# Reading an Antibody Interface on the DOK3 PH Domain

## The target and its site

What does a small, tryptophan-bearing protein surface ask of an antibody? The target here is the PH domain of human docking protein 3 (DOK3), an adaptor protein in immune-cell signalling. The binder is an antibody Fv, a heavy and a light variable domain, numbered sequentially along each chain.

Target sequence: PIKDGILYQQHVKFGKKCWRKVWALLYAGGPSGVARLESWEVRDGGLGAAGDRSAGPGRRGERRVIRLADCVSVLPADGESCPRDTGAFLLTTTERSHLLAAQHRQAWMGPICQLAF

Starting design: VH: EVQLQESGPSLVKPSQTLSLTCSVTGDSRTLDFLSWIRKFPGNKLEYMGYIDFDGDTYYHPSLKSRISITRDTSKNQYYLQLNSVTTEDTATYYCASVNGTVWGAGTTVTVSS VL: DIVLTQSPATLSVTPGDSVSLSCRASQSVDPFLHWYQQKSHESPRLLIKYASSLVSGIPSRFSGSGSGTDFTLSINSVETEDFGMYFCQQWDVGLSTFGGGTKLEIK

Folding the sequences together gives this model.
């Protein structure tokens, strides 16, 4: 991967907009695969639930992939409420829009645009 | 460039609280998570937990009742507190970036009467 | 919890030999498998991240391979400065764990 770090991804839970913290990897296209953004949910608030004898949730969420060939646009989203000390941006694909936030959004938007377009 | 340095006591008595400081110099924006790791005699490494830039913490389940990781962003310092220590807590303690690219020099703590 | 099993525990070699160190995970850790070197009285040094990505500044004689549960660190033509401990680490978006280590020592 050419970039890794924390992103926040907006989703709707019980009718409310929420931000989930993810660890993201940005890949350039090459022998290992297509240019893509992979992400896994980071669980907030420590490991309290991990003590459940039913094994609880896994150590990380499922891998999610956004293929950069599917991207239509990457734009700042300045009017969005987002986590403290982050900036939001909207990554639109042929299937859906992904509202993301990052501490340094241009550090993500720039490379994503270069790889997608 | 980021540098990390641990500081604190080298000797702590059983049942006391171990308190360590990790001081950060340089551009701290390259730290997504700040982790505490310890190395026991016999070269066994244990990941103790982490704190991220927004203050969320994650602790090893075996330490959850005794550990606290905190920070002071105005001082660029992170803190490890481990309560009710025993001789089994004798180790070299490191702070490190979660991606493993930056480590402190380590500080050896002995728990002994 | 994910358990990482490193083998062998000790590997005795002569400088110039090529070696492979094994790390086996109790469940898939893709792509979150990393390799460290630790020499006496030093902090761990990251060699390989995400199974096969060589860290900048690490000599090209080091390489990583594998996926899923089986991973290998290879050193082509061991040099005298390479002797020491080698650890694999799984790190994902939760707890990290380390393998028990392999000691690379001079024969």
């Amino acid at each position: 991967p050419i970039k890794d770090g924390i992103l926040y991804q907006q989703h709707v839970k019980f009718g409310k907009k929420c931000w989930r913290k993810v660890w993201a990897l940005l890949y350039a296209g090459g022998p290992s695969g297509v240019a893509r953004l992979e992400s896994w949910e980071v669980r907030d608030g420590g490991l309290g639930a991990a003590g459940d004898r039913s094994a609880g949730p896994g150590r990380r969420g499922e891998r999610r992939v956004i293929r950069l060939a599917d991207c239509v646009s990457v734009l700042p989203a300045d009017g969005e409420s987002c986590p403290r000390d982050t900036g939001a941006f909207l990554l639109t694909t042929t299937e859906r829009s992904h509202l993301l936030a990052a501490q340094h959004r241009q550090a993500w938007m720039g490379p994503i645009c270069q790889l997608a377009f | 460039e980021v540098q990390l340095q641990e500081s604190g006591p080298s000797l702590v008595k059983p049942s006391q609280t171990l308190s360590l400081t990790c001081s950060v110099t340089g551009d701290s924006r390259t730290l997504d998570f700040l982790s505490w790791i310890r190395k026991f005699p016999g070269n066994k490494l244990e990941y103790m937990g982490y704190i991220d830039f927004d203050g969320d913490t994650y602790y090893h389940p075996s330490l959850k009742s005794r550990i606290s990781i905190t920070r002071d962003t105005s001082k660029n310092q992170y803190y490890l507190q481990l309560n009710s220590v025993t001789t089994e807590d004798t180790a070299t303690y490191y702070c490190a970036s979660v991606n493993g690219t930056v480590w402190g020099a380590g500080t050896t703590v002995t728990v002994s009467s | 919890d994910i358990v990482l099993t490193q083998s062998p525990a000790t590997l005795s070699v002569t400088p110039g030999d090529s070696v492979s160190l094994s790390c086996r995970a109790s469940q898939s850790v893709d792509p979150f498998l990393h390799w460290y070197q630790q020499k006496s009285h030093e902090s761990p040094r990251l060699l390989i991240k995400y199974a096969s990505s060589l860290v900048s500044g690490i000599p090209s004689r080091f390489s990583g391979s594998g996926s899923g549960t089986d991973f290998t660190l290879s050193i082509n033509s061991v040099e005298t400065e390479d002797f020491g401990m080698y650890f694999c680490q799984q790190w994902d978006v939760g707890l990290s764990t380390f393998g028990g280590g392999t000691k690379l020592e001079i024969k």

Every structure and every verdict below comes from computation; nothing has been measured at the bench.

The site is a patch of β-strands edged by loops. At its centre lie the target's I6, W23 and W40, with K21 close by. In the starting model, heavy D52, D54 and D56 all pair with the target's K21, while heavy F53 nestles among its I6, Y8, T86 and Q103. Light F32 and P31 cover W40, light Y50 reaches P1, D4, W23 and L25, and light D92 pairs with R59. Heavy V98, light W91 and light V93 gather around W23.

## The acidic heavy loops and light F32

Begin with heavy D32→W + heavy D56→H. D32, in CDR-H1, lies lightly against the target's D4, G5, I6 and W23. D56, in CDR-H2, forms a salt bridge with K21. Is this pair likely to be harmful to binding?

Result: Yes, likely harmful, and by a large predicted margin; the starting design remains the running best. The model offers no trustworthy placement for the variant, so its new contacts cannot be read. One likely reason is that histidine gives up the full negative charge that D56 offers K21.

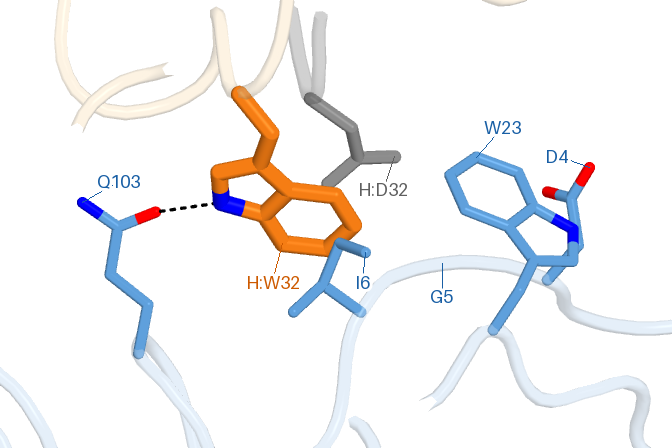
Heavy D32→W near the target's D4, G5, I6, W23 and Q103, with the old side chain in gray, the new one in orange and the target's residues in blue. Only one of the repeated predictions is pictured each time, with dashes for its possible hydrogen bonds; the text counts only contacts that most of the models share.

Next comes heavy Y59→F + light F32→E. Heavy Y59, in CDR-H2, only grazes the target's L47; light F32, in CDR-L1, lies against W40. Would this be a step backward for the binder?

Result: Yes, binding is predicted to worsen, again by a lot, and the running best is unchanged. The variant's pose is too uncertain to yield contacts. Glutamate probably suits this spot poorly, since it puts a charge where an aromatic ring faced W40.

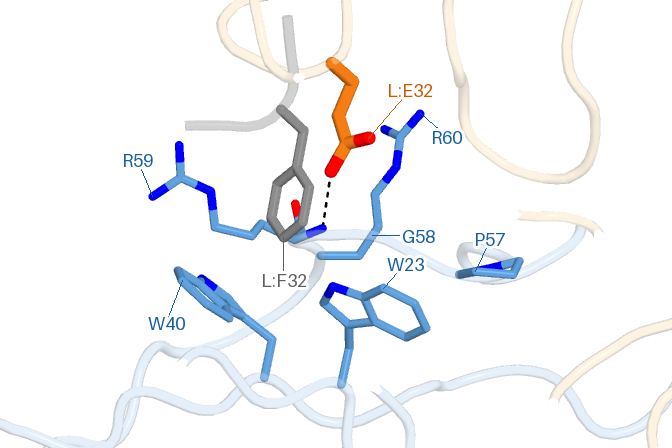
Light F32→E near the target's W23, W40, P57, G58, R59 and R60.

Suppose position 32 stays apolar instead: heavy D56→F + light F32→I. The old residues are the same two seen above, D56 paired with K21 and F32 against W40. Does the change hurt the binder's binding?

Result: Yes, the prediction is that it hurts binding badly, and the running best stands. Once more the modelled interface cannot be relied on. Phenylalanine has no charge to offer K21, which may explain much of the loss, but the design cannot separate that from the effect of isoleucine.

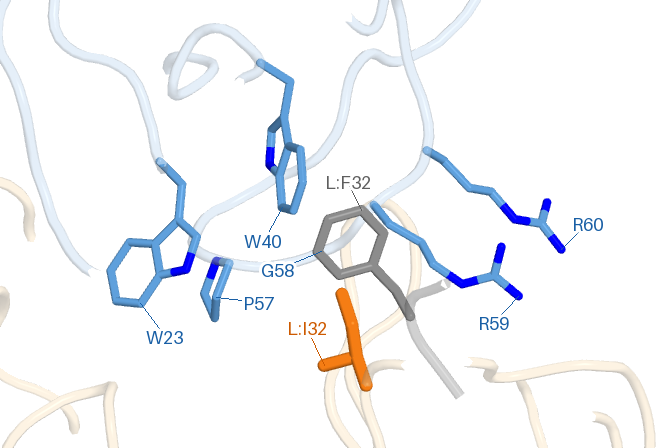
Light F32→I near the target's W23, W40, P57, G58, R59 and R60.

## Light CDR-L3 and the heavy rim

Now light V29→S + light V93→P. V29, in CDR-L1, brushes the target's R59. V93, in CDR-L3, rests on W23, V42 and R60. Would one anticipate this variant to bind the target less well than the running best?

Result: No; one would anticipate better binding, from the prediction, and this design becomes the running best. P93 covers the same three target residues as V93 did, S29 has no lasting contact, and the backbone hydrogen bond from light S28 to R59 disappears. The contacts do not explain the gain.

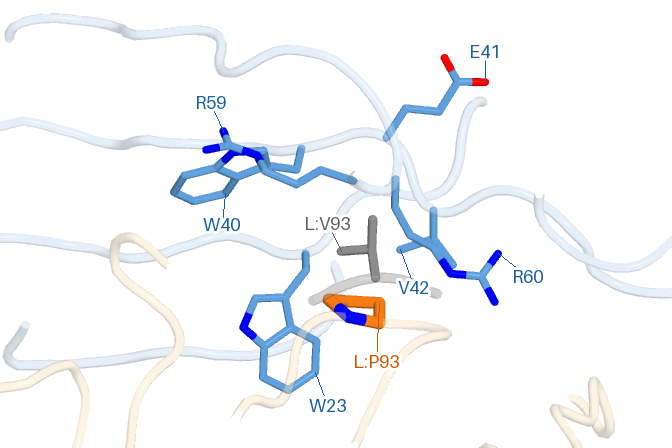
Light V93→P near the target's W23, W40, E41, V42, R59 and R60.

Consider heavy R29→Q + light P31→E. Heavy R29, in CDR-H1, lies against the target's H104 and hydrogen-bonds to it through its own backbone. Light P31, in CDR-L1, covers W40. Is the pair likely to be harmful to binding?

Result: Yes, likely harmful, with a large predicted loss, so the running best is kept. No dependable pose emerges to show what replaces the old contacts. A plausible reason is the charge that P31→E brings up to the aromatic W40, though R29→Q could contribute too.

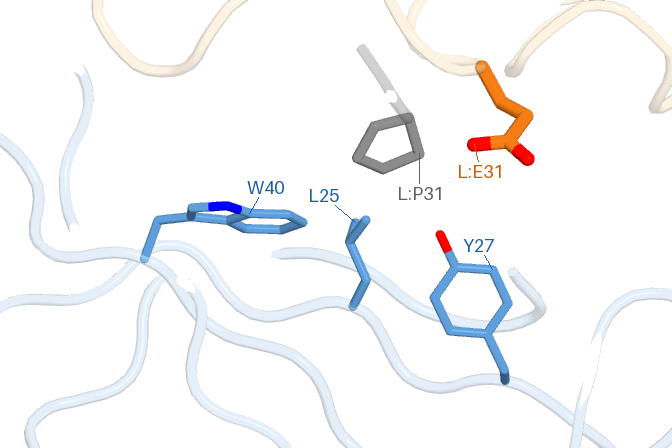
Light P31→E near the target's L25, Y27 and W40.

Then heavy F33→L + heavy D54→L. F33, in CDR-H1, rests on the target's I6 and W23. D54, in CDR-H2, hydrogen-bonds to Y8 and is one of the three acids paired with K21. Would losing that acid, along with the ring at 33, be a step backward for this binder?

Result: No, a step forward is predicted, and the variant is the new running best. L33 keeps both of its predecessor's contacts, while L54 now lies against Y8 and R84. Apolar leucine probably suits the ring of Y8, and K21 still has D52 and D56 as partners. Which substitution matters more is unresolved.

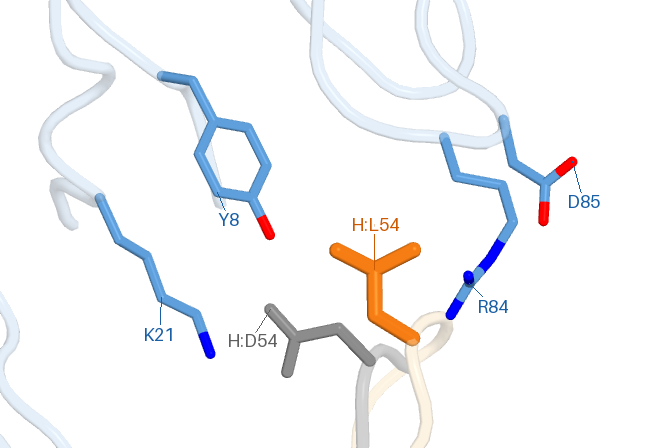
Heavy D54→L near the target's Y8, K21, R84 and D85.

What of a third acid? Take heavy D52→R + light Y50→F. Heavy D52 pairs with K21. Light Y50, in CDR-L2, sits against P1, D4 and L25 and hydrogen-bonds to D4 and W23; phenylalanine keeps its ring but drops the hydroxyl. Does the combination hurt the binder's binding?

Result: Yes, it is predicted to hurt binding severely, and the running best is retained. The model does not settle on a pose, so the new contacts stay unknown. Arginine likely repels K21, where aspartate attracted it; the share owed to Y50→F cannot be told.

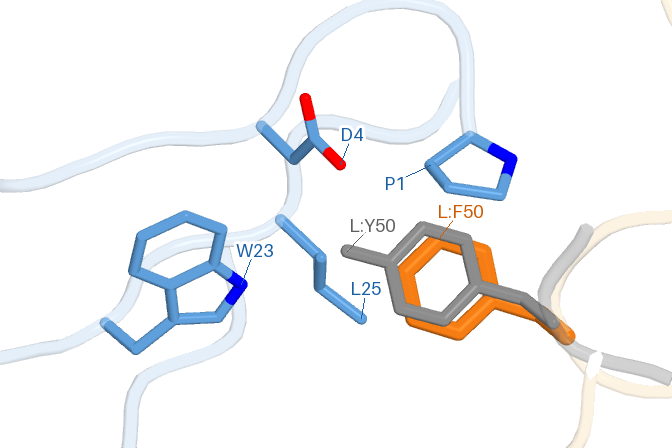
Light Y50→F, laid onto the earlier design's pose, near the target's P1, D4, W23 and L25.

## Around the target's W23

Turn to light Q27→K + light W91→F. Q27, in CDR-L1, has no lasting contact with the target, whereas W91, in CDR-L3, lies against W23. Would one anticipate the variant to bind the target less well than the running best?

Result: Yes, weaker binding is anticipated by the prediction, and the running best does not change. F91 still rests on W23 and K27 still touches nothing steadily. Heavy L54 gains a backbone hydrogen bond to R84 as heavy R29 loses its own to H104. Phenylalanine is smaller than tryptophan, which may matter, but the contacts leave much unexplained.

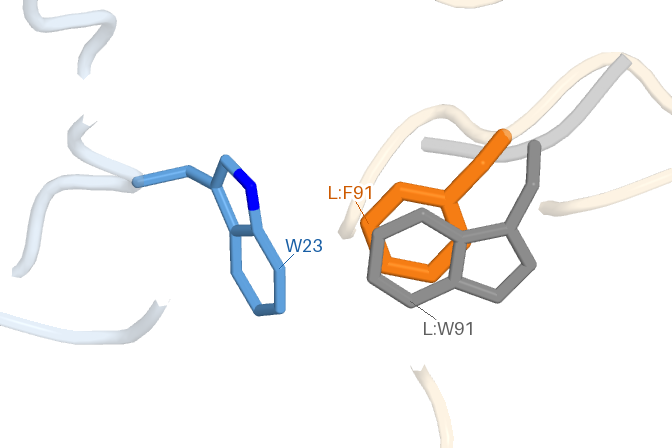
Light W91→F near the target's W23.

The heavy chain also reaches W23, through CDR-H3. In heavy V98→S + heavy N99→I, the old V98 lies against W23 and the old N99 just skims D4. Is the pair likely to be harmful to binding?

Result: No, likely beneficial according to the prediction, and the design is carried forward as the running best. Yet S98 touches W23 only lightly, I99 skims D4 much as N99 did, and heavy L33 loses its hold on I6. Nothing in these contacts accounts for the improvement.

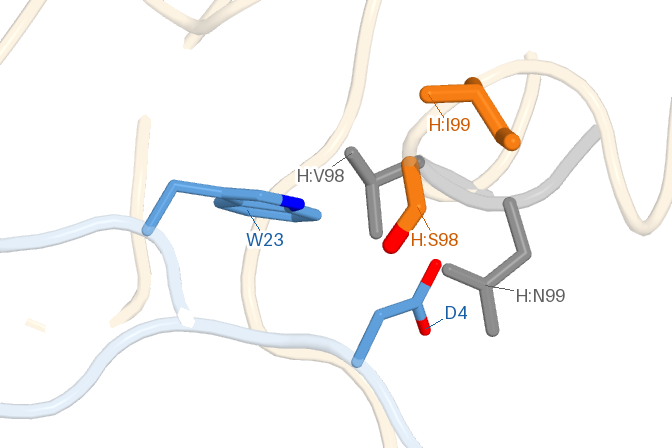
Heavy V98→S and heavy N99→I near the target's D4 and W23.

Return to two familiar positions with heavy R29→F + light Y50→Q. R29 offers H104 a backbone hydrogen bond. Light Y50 sits against P1, D4 and L25, with hydrogen bonds to D4 and W23. Would this be a step backward for the binder?

Result: Yes, binding is predicted to worsen, and the running best holds. F29 keeps the backbone bond. Q50 still touches P1 and L25 and bonds to D4, but its hydrogen bond to W23 is gone; light F32 picks up L25. Glutamine is polar but lacks the tyrosine ring, a likely handicap here.

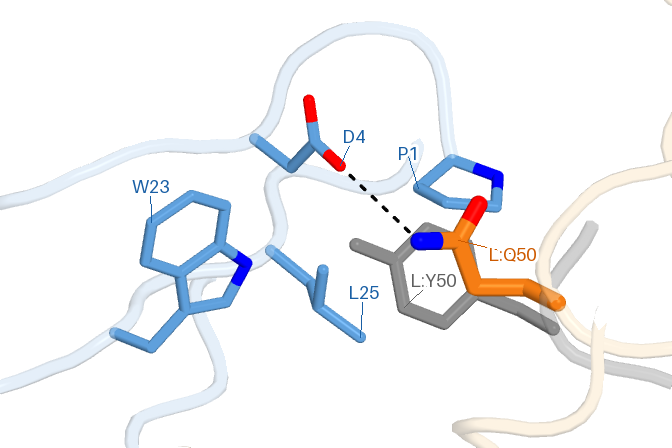
Light Y50→Q near the target's P1, D4, W23 and L25.

## Light CDR-L1 and its neighbours

Try light F32→L + light S53→A. F32 now rests on W23, W40 and R60, while S53, in CDR-L2, only grazes P1. Does this hurt the binder's binding?

Result: No, binding is predicted to be essentially unchanged, so the running best keeps its place. L32 holds W40 and R60 but not W23, and A53 still grazes P1. Heavy L54 gains A49, while heavy D52 loses I6 and heavy D56 loses its salt bridge with K21. Leucine stays apolar, which probably helps it stand in for phenylalanine.

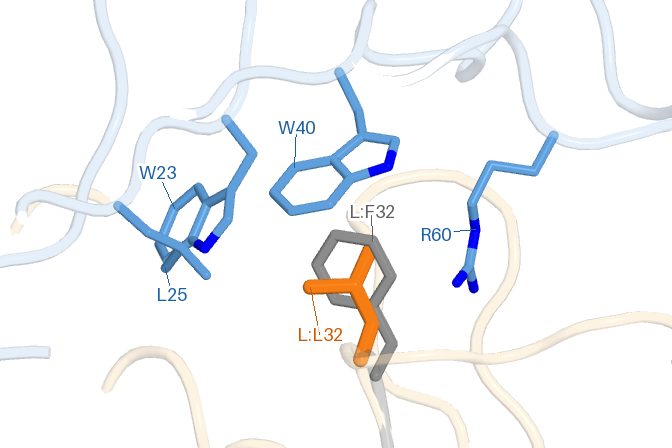
Light F32→L near the target's W23, L25, W40 and R60.

Next, light D30→E + light G94→A. D30, in CDR-L1, lies loosely by R60; G94, in CDR-L3, does the same by P57 and G58. Would one anticipate weaker binding than the running best shows?

Result: No, comparable binding is anticipated by the prediction, and the running best is not replaced. E30 remains near R60, A94 now skims R43, and light F32 lets go of W23. Both substitutions are small, and E30 preserves the charge, which fits the quiet outcome.

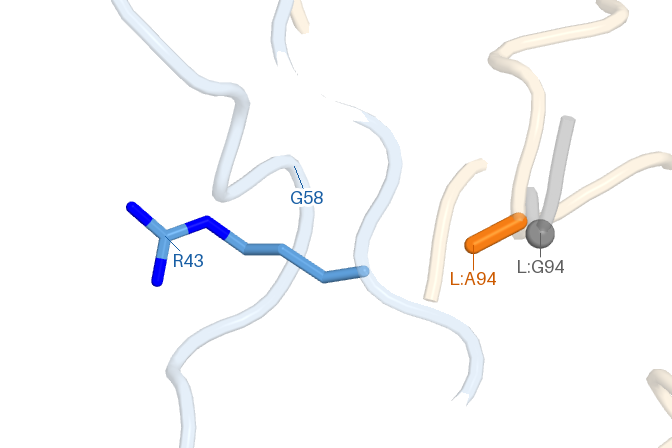
Light G94→A near the target's R43 and G58.

Now light S28→Q + light W91→I. S28, in CDR-L1, gives the target's R60 a hydrogen bond from its backbone, and W91 lies against W23. Is the pair likely to be harmful to binding?

Result: Yes, likely harmful, the prediction says, and the running best stays in place. Q28 keeps the backbone bond, but I91 has no lasting contact with the target. Light F32 also leaves W23, heavy D52 leaves I6, and heavy D56 loses K21. Isoleucine is much smaller than tryptophan, a probable part of the cost.

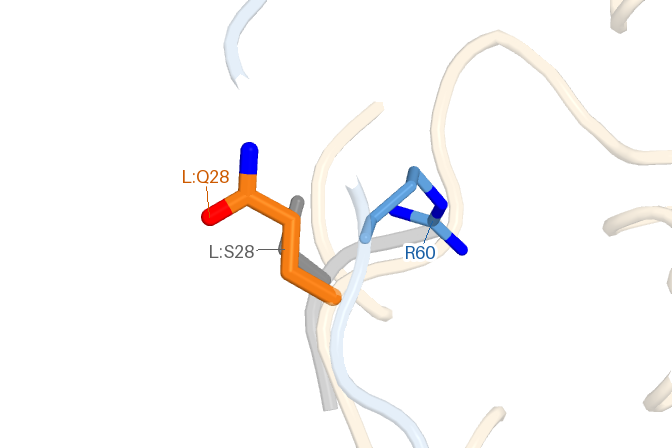
Light S28→Q near the target's R60.

What if position 28 shrinks instead? In heavy S98→N + light S28→G, S98 touches W23 lightly and S28 again bonds to R60 through its backbone. Would this be a step backward for the binder?

Result: No, the prediction is more like standing still, and the running best is kept. N98 touches W23 as lightly as before, and G28 retains the bond, as one might expect of a contact made by the backbone. Heavy I99 gains W23 while light F32 loses it.

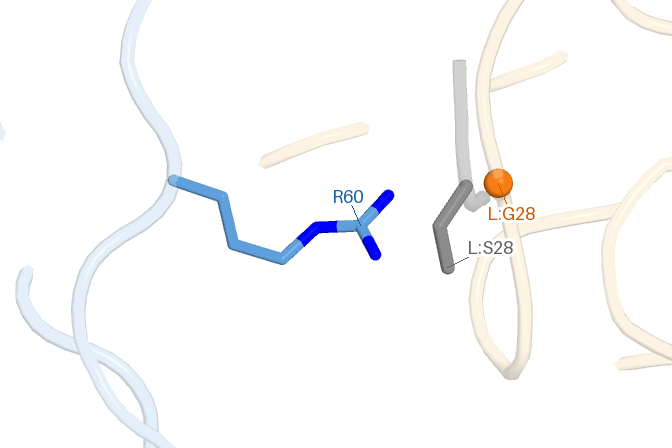
Light S28→G near the target's R60.

## CDR-L3 and the target's D44 edge

Look again at CDR-L3 with light P93→K + light G94→H. P93 rests on W23 and V42, and G94 lies loosely by P57 and G58. Does the change hurt the binder's binding?

Result: Yes, it is predicted to hurt binding, and the running best survives. The whole pose shifts. K93 leaves W23 and V42 to skim S54, A55 and G56, while the side chain of H94 hydrogen-bonds to the backbone of R43. Heavy R29 loses its bond to H104, heavy Y50 its bond to D44, and heavy D52 its contact with I6. Lysine's charge is probably a poor match for W23 and V42.

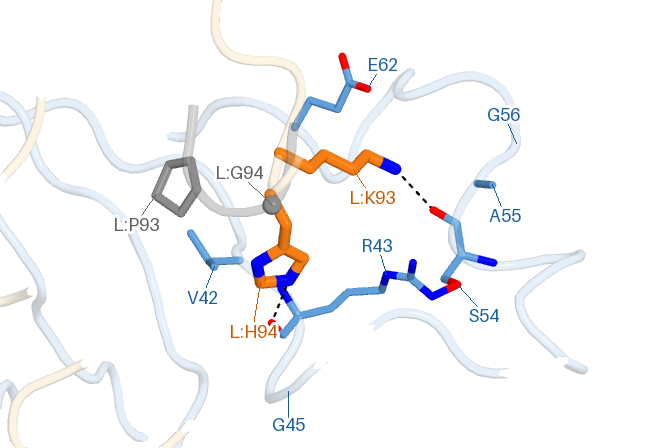
Light P93→K and light G94→H near the target's V42, R43, G45, S54, A55, G56 and E62, with the old binder laid onto the new pose.

An apolar alternative comes with heavy Y50→R + light P93→M. Heavy Y50, in CDR-H2, rests on D44 and hydrogen-bonds to it; P93 covers W23 and V42. Would one anticipate the variant to bind the target less well than the running best?

Result: No, comparable binding is anticipated by the prediction, with no change of running best. M93 keeps W23 and V42 and adds I6. R50 forms a salt bridge with D44 but brings a like charge close to K21, and these two effects may roughly cancel.

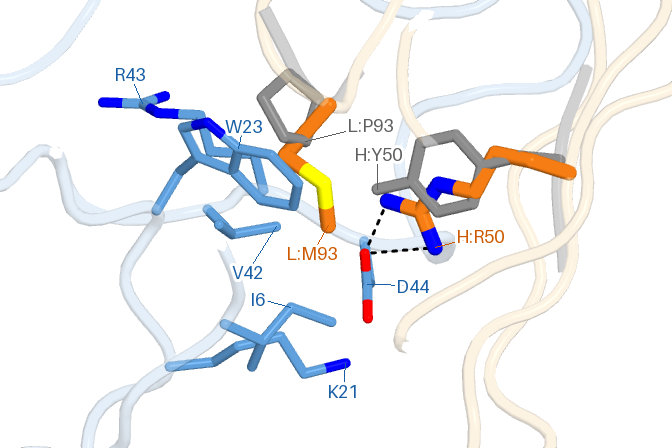
Light P93→M and heavy Y50→R near the target's I6, K21, W23, V42, R43 and D44.

Finally, light P31→A + light D92→E. P31 covers W40, and D92, in CDR-L3, rests on R60 and forms a salt bridge with it. Is the pair likely to be harmful to binding?

Result: No, likely neutral, by the prediction, and the running best stands. A31 loses W40, but light D30 moves onto W40 and also pairs with R60. E92 keeps its predecessor's contacts, plausibly because it carries the same charge. Light F32 gives up W23.

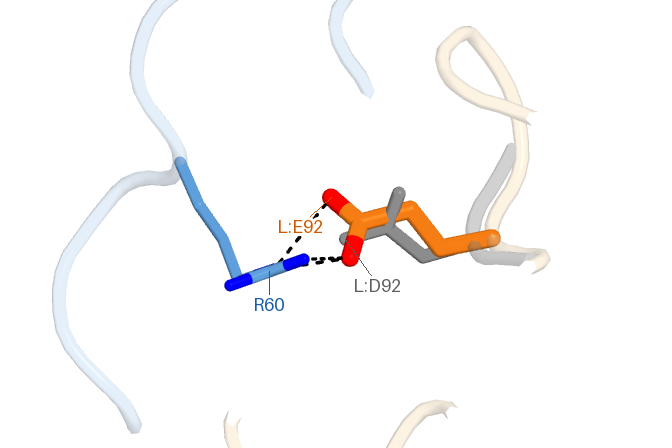
Light D92→E near the target's R60.

## The final design

The best design overall is the one that gained heavy V98→S + heavy N99→I, on top of heavy F33→L + heavy D54→L and light V29→S + light V93→P. It is predicted to bind far better than the starting design, and its modelled interface is confident.

Final design: VH: EVQLQESGPSLVKPSQTLSLTCSVTGDSRTLDLLSWIRKFPGNKLEYMGYIDFLGDTYYHPSLKSRISITRDTSKNQYYLQLNSVTTEDTATYYCASSIGTVWGAGTTVTVSS VL: DIVLTQSPATLSVTPGDSVSLSCRASQSSDPFLHWYQQKSHESPRLLIKYASSLVSGIPSRFSGSGSGTDFTLSINSVETEDFGMYFCQQWDPGLSTFGGGTKLEIK

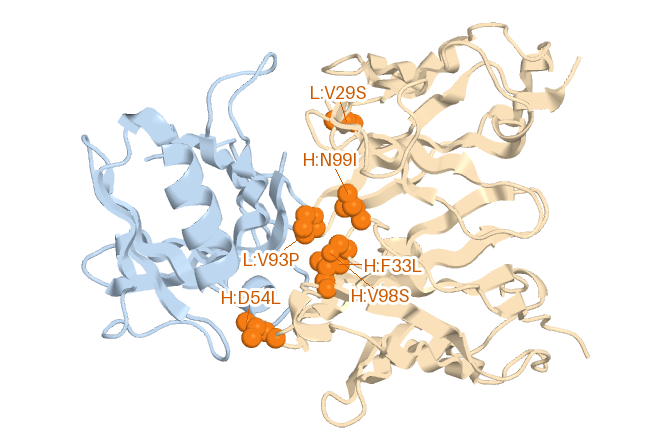
The whole final complex, with the target in pale blue, the binder in pale orange and the side chains that differ from the start as orange spheres.

## What this target wants from a binder

Around the target's K21, the predictions favor acids at heavy 52 and 56. Reversing the charge at 52, or removing it at 56, appears only in designs that fall far behind, though always with a second substitution. Not every acid is needed: leucine at heavy 54, against Y8, belongs to a predicted improvement. Nor is the D56 salt bridge indispensable in every model, since one comparable design lacks it.

Around W23, light 91 favors tryptophan. Phenylalanine and isoleucine both accompany weaker predictions, even though phenylalanine keeps the contact. Light 93 favors an apolar side chain: proline arrives with a gain and methionine holds level, while lysine comes with a loss. At heavy 98 and 99, serine and isoleucine arrive together in an improvement that the contacts do not explain.

Facing W40, light 32 favors phenylalanine or leucine. Glutamate there belongs to a much weaker design, as does isoleucine, whose partner substitution removed D56. At light 31, alanine is tolerated, but glutamate appears in a failure shared with heavy R29→Q.

Light 50 favors tyrosine, which joins a ring to a polar group; neither phenylalanine nor glutamine offers both, and both sit in weaker designs. Light 92 favors an acid for R60, and heavy 50 a partner for D44, either tyrosine or arginine. Heavy F53 touches I6, Y8, T86 and Q103, but it is never varied, so its importance is untested.

What to avoid, then, is a positive charge at heavy 52 facing K21, a charged group against W23 or W40, and a smaller side chain in place of light W91. Because the substitutions come in pairs, each of these is a lean in the predictions, not a settled rule.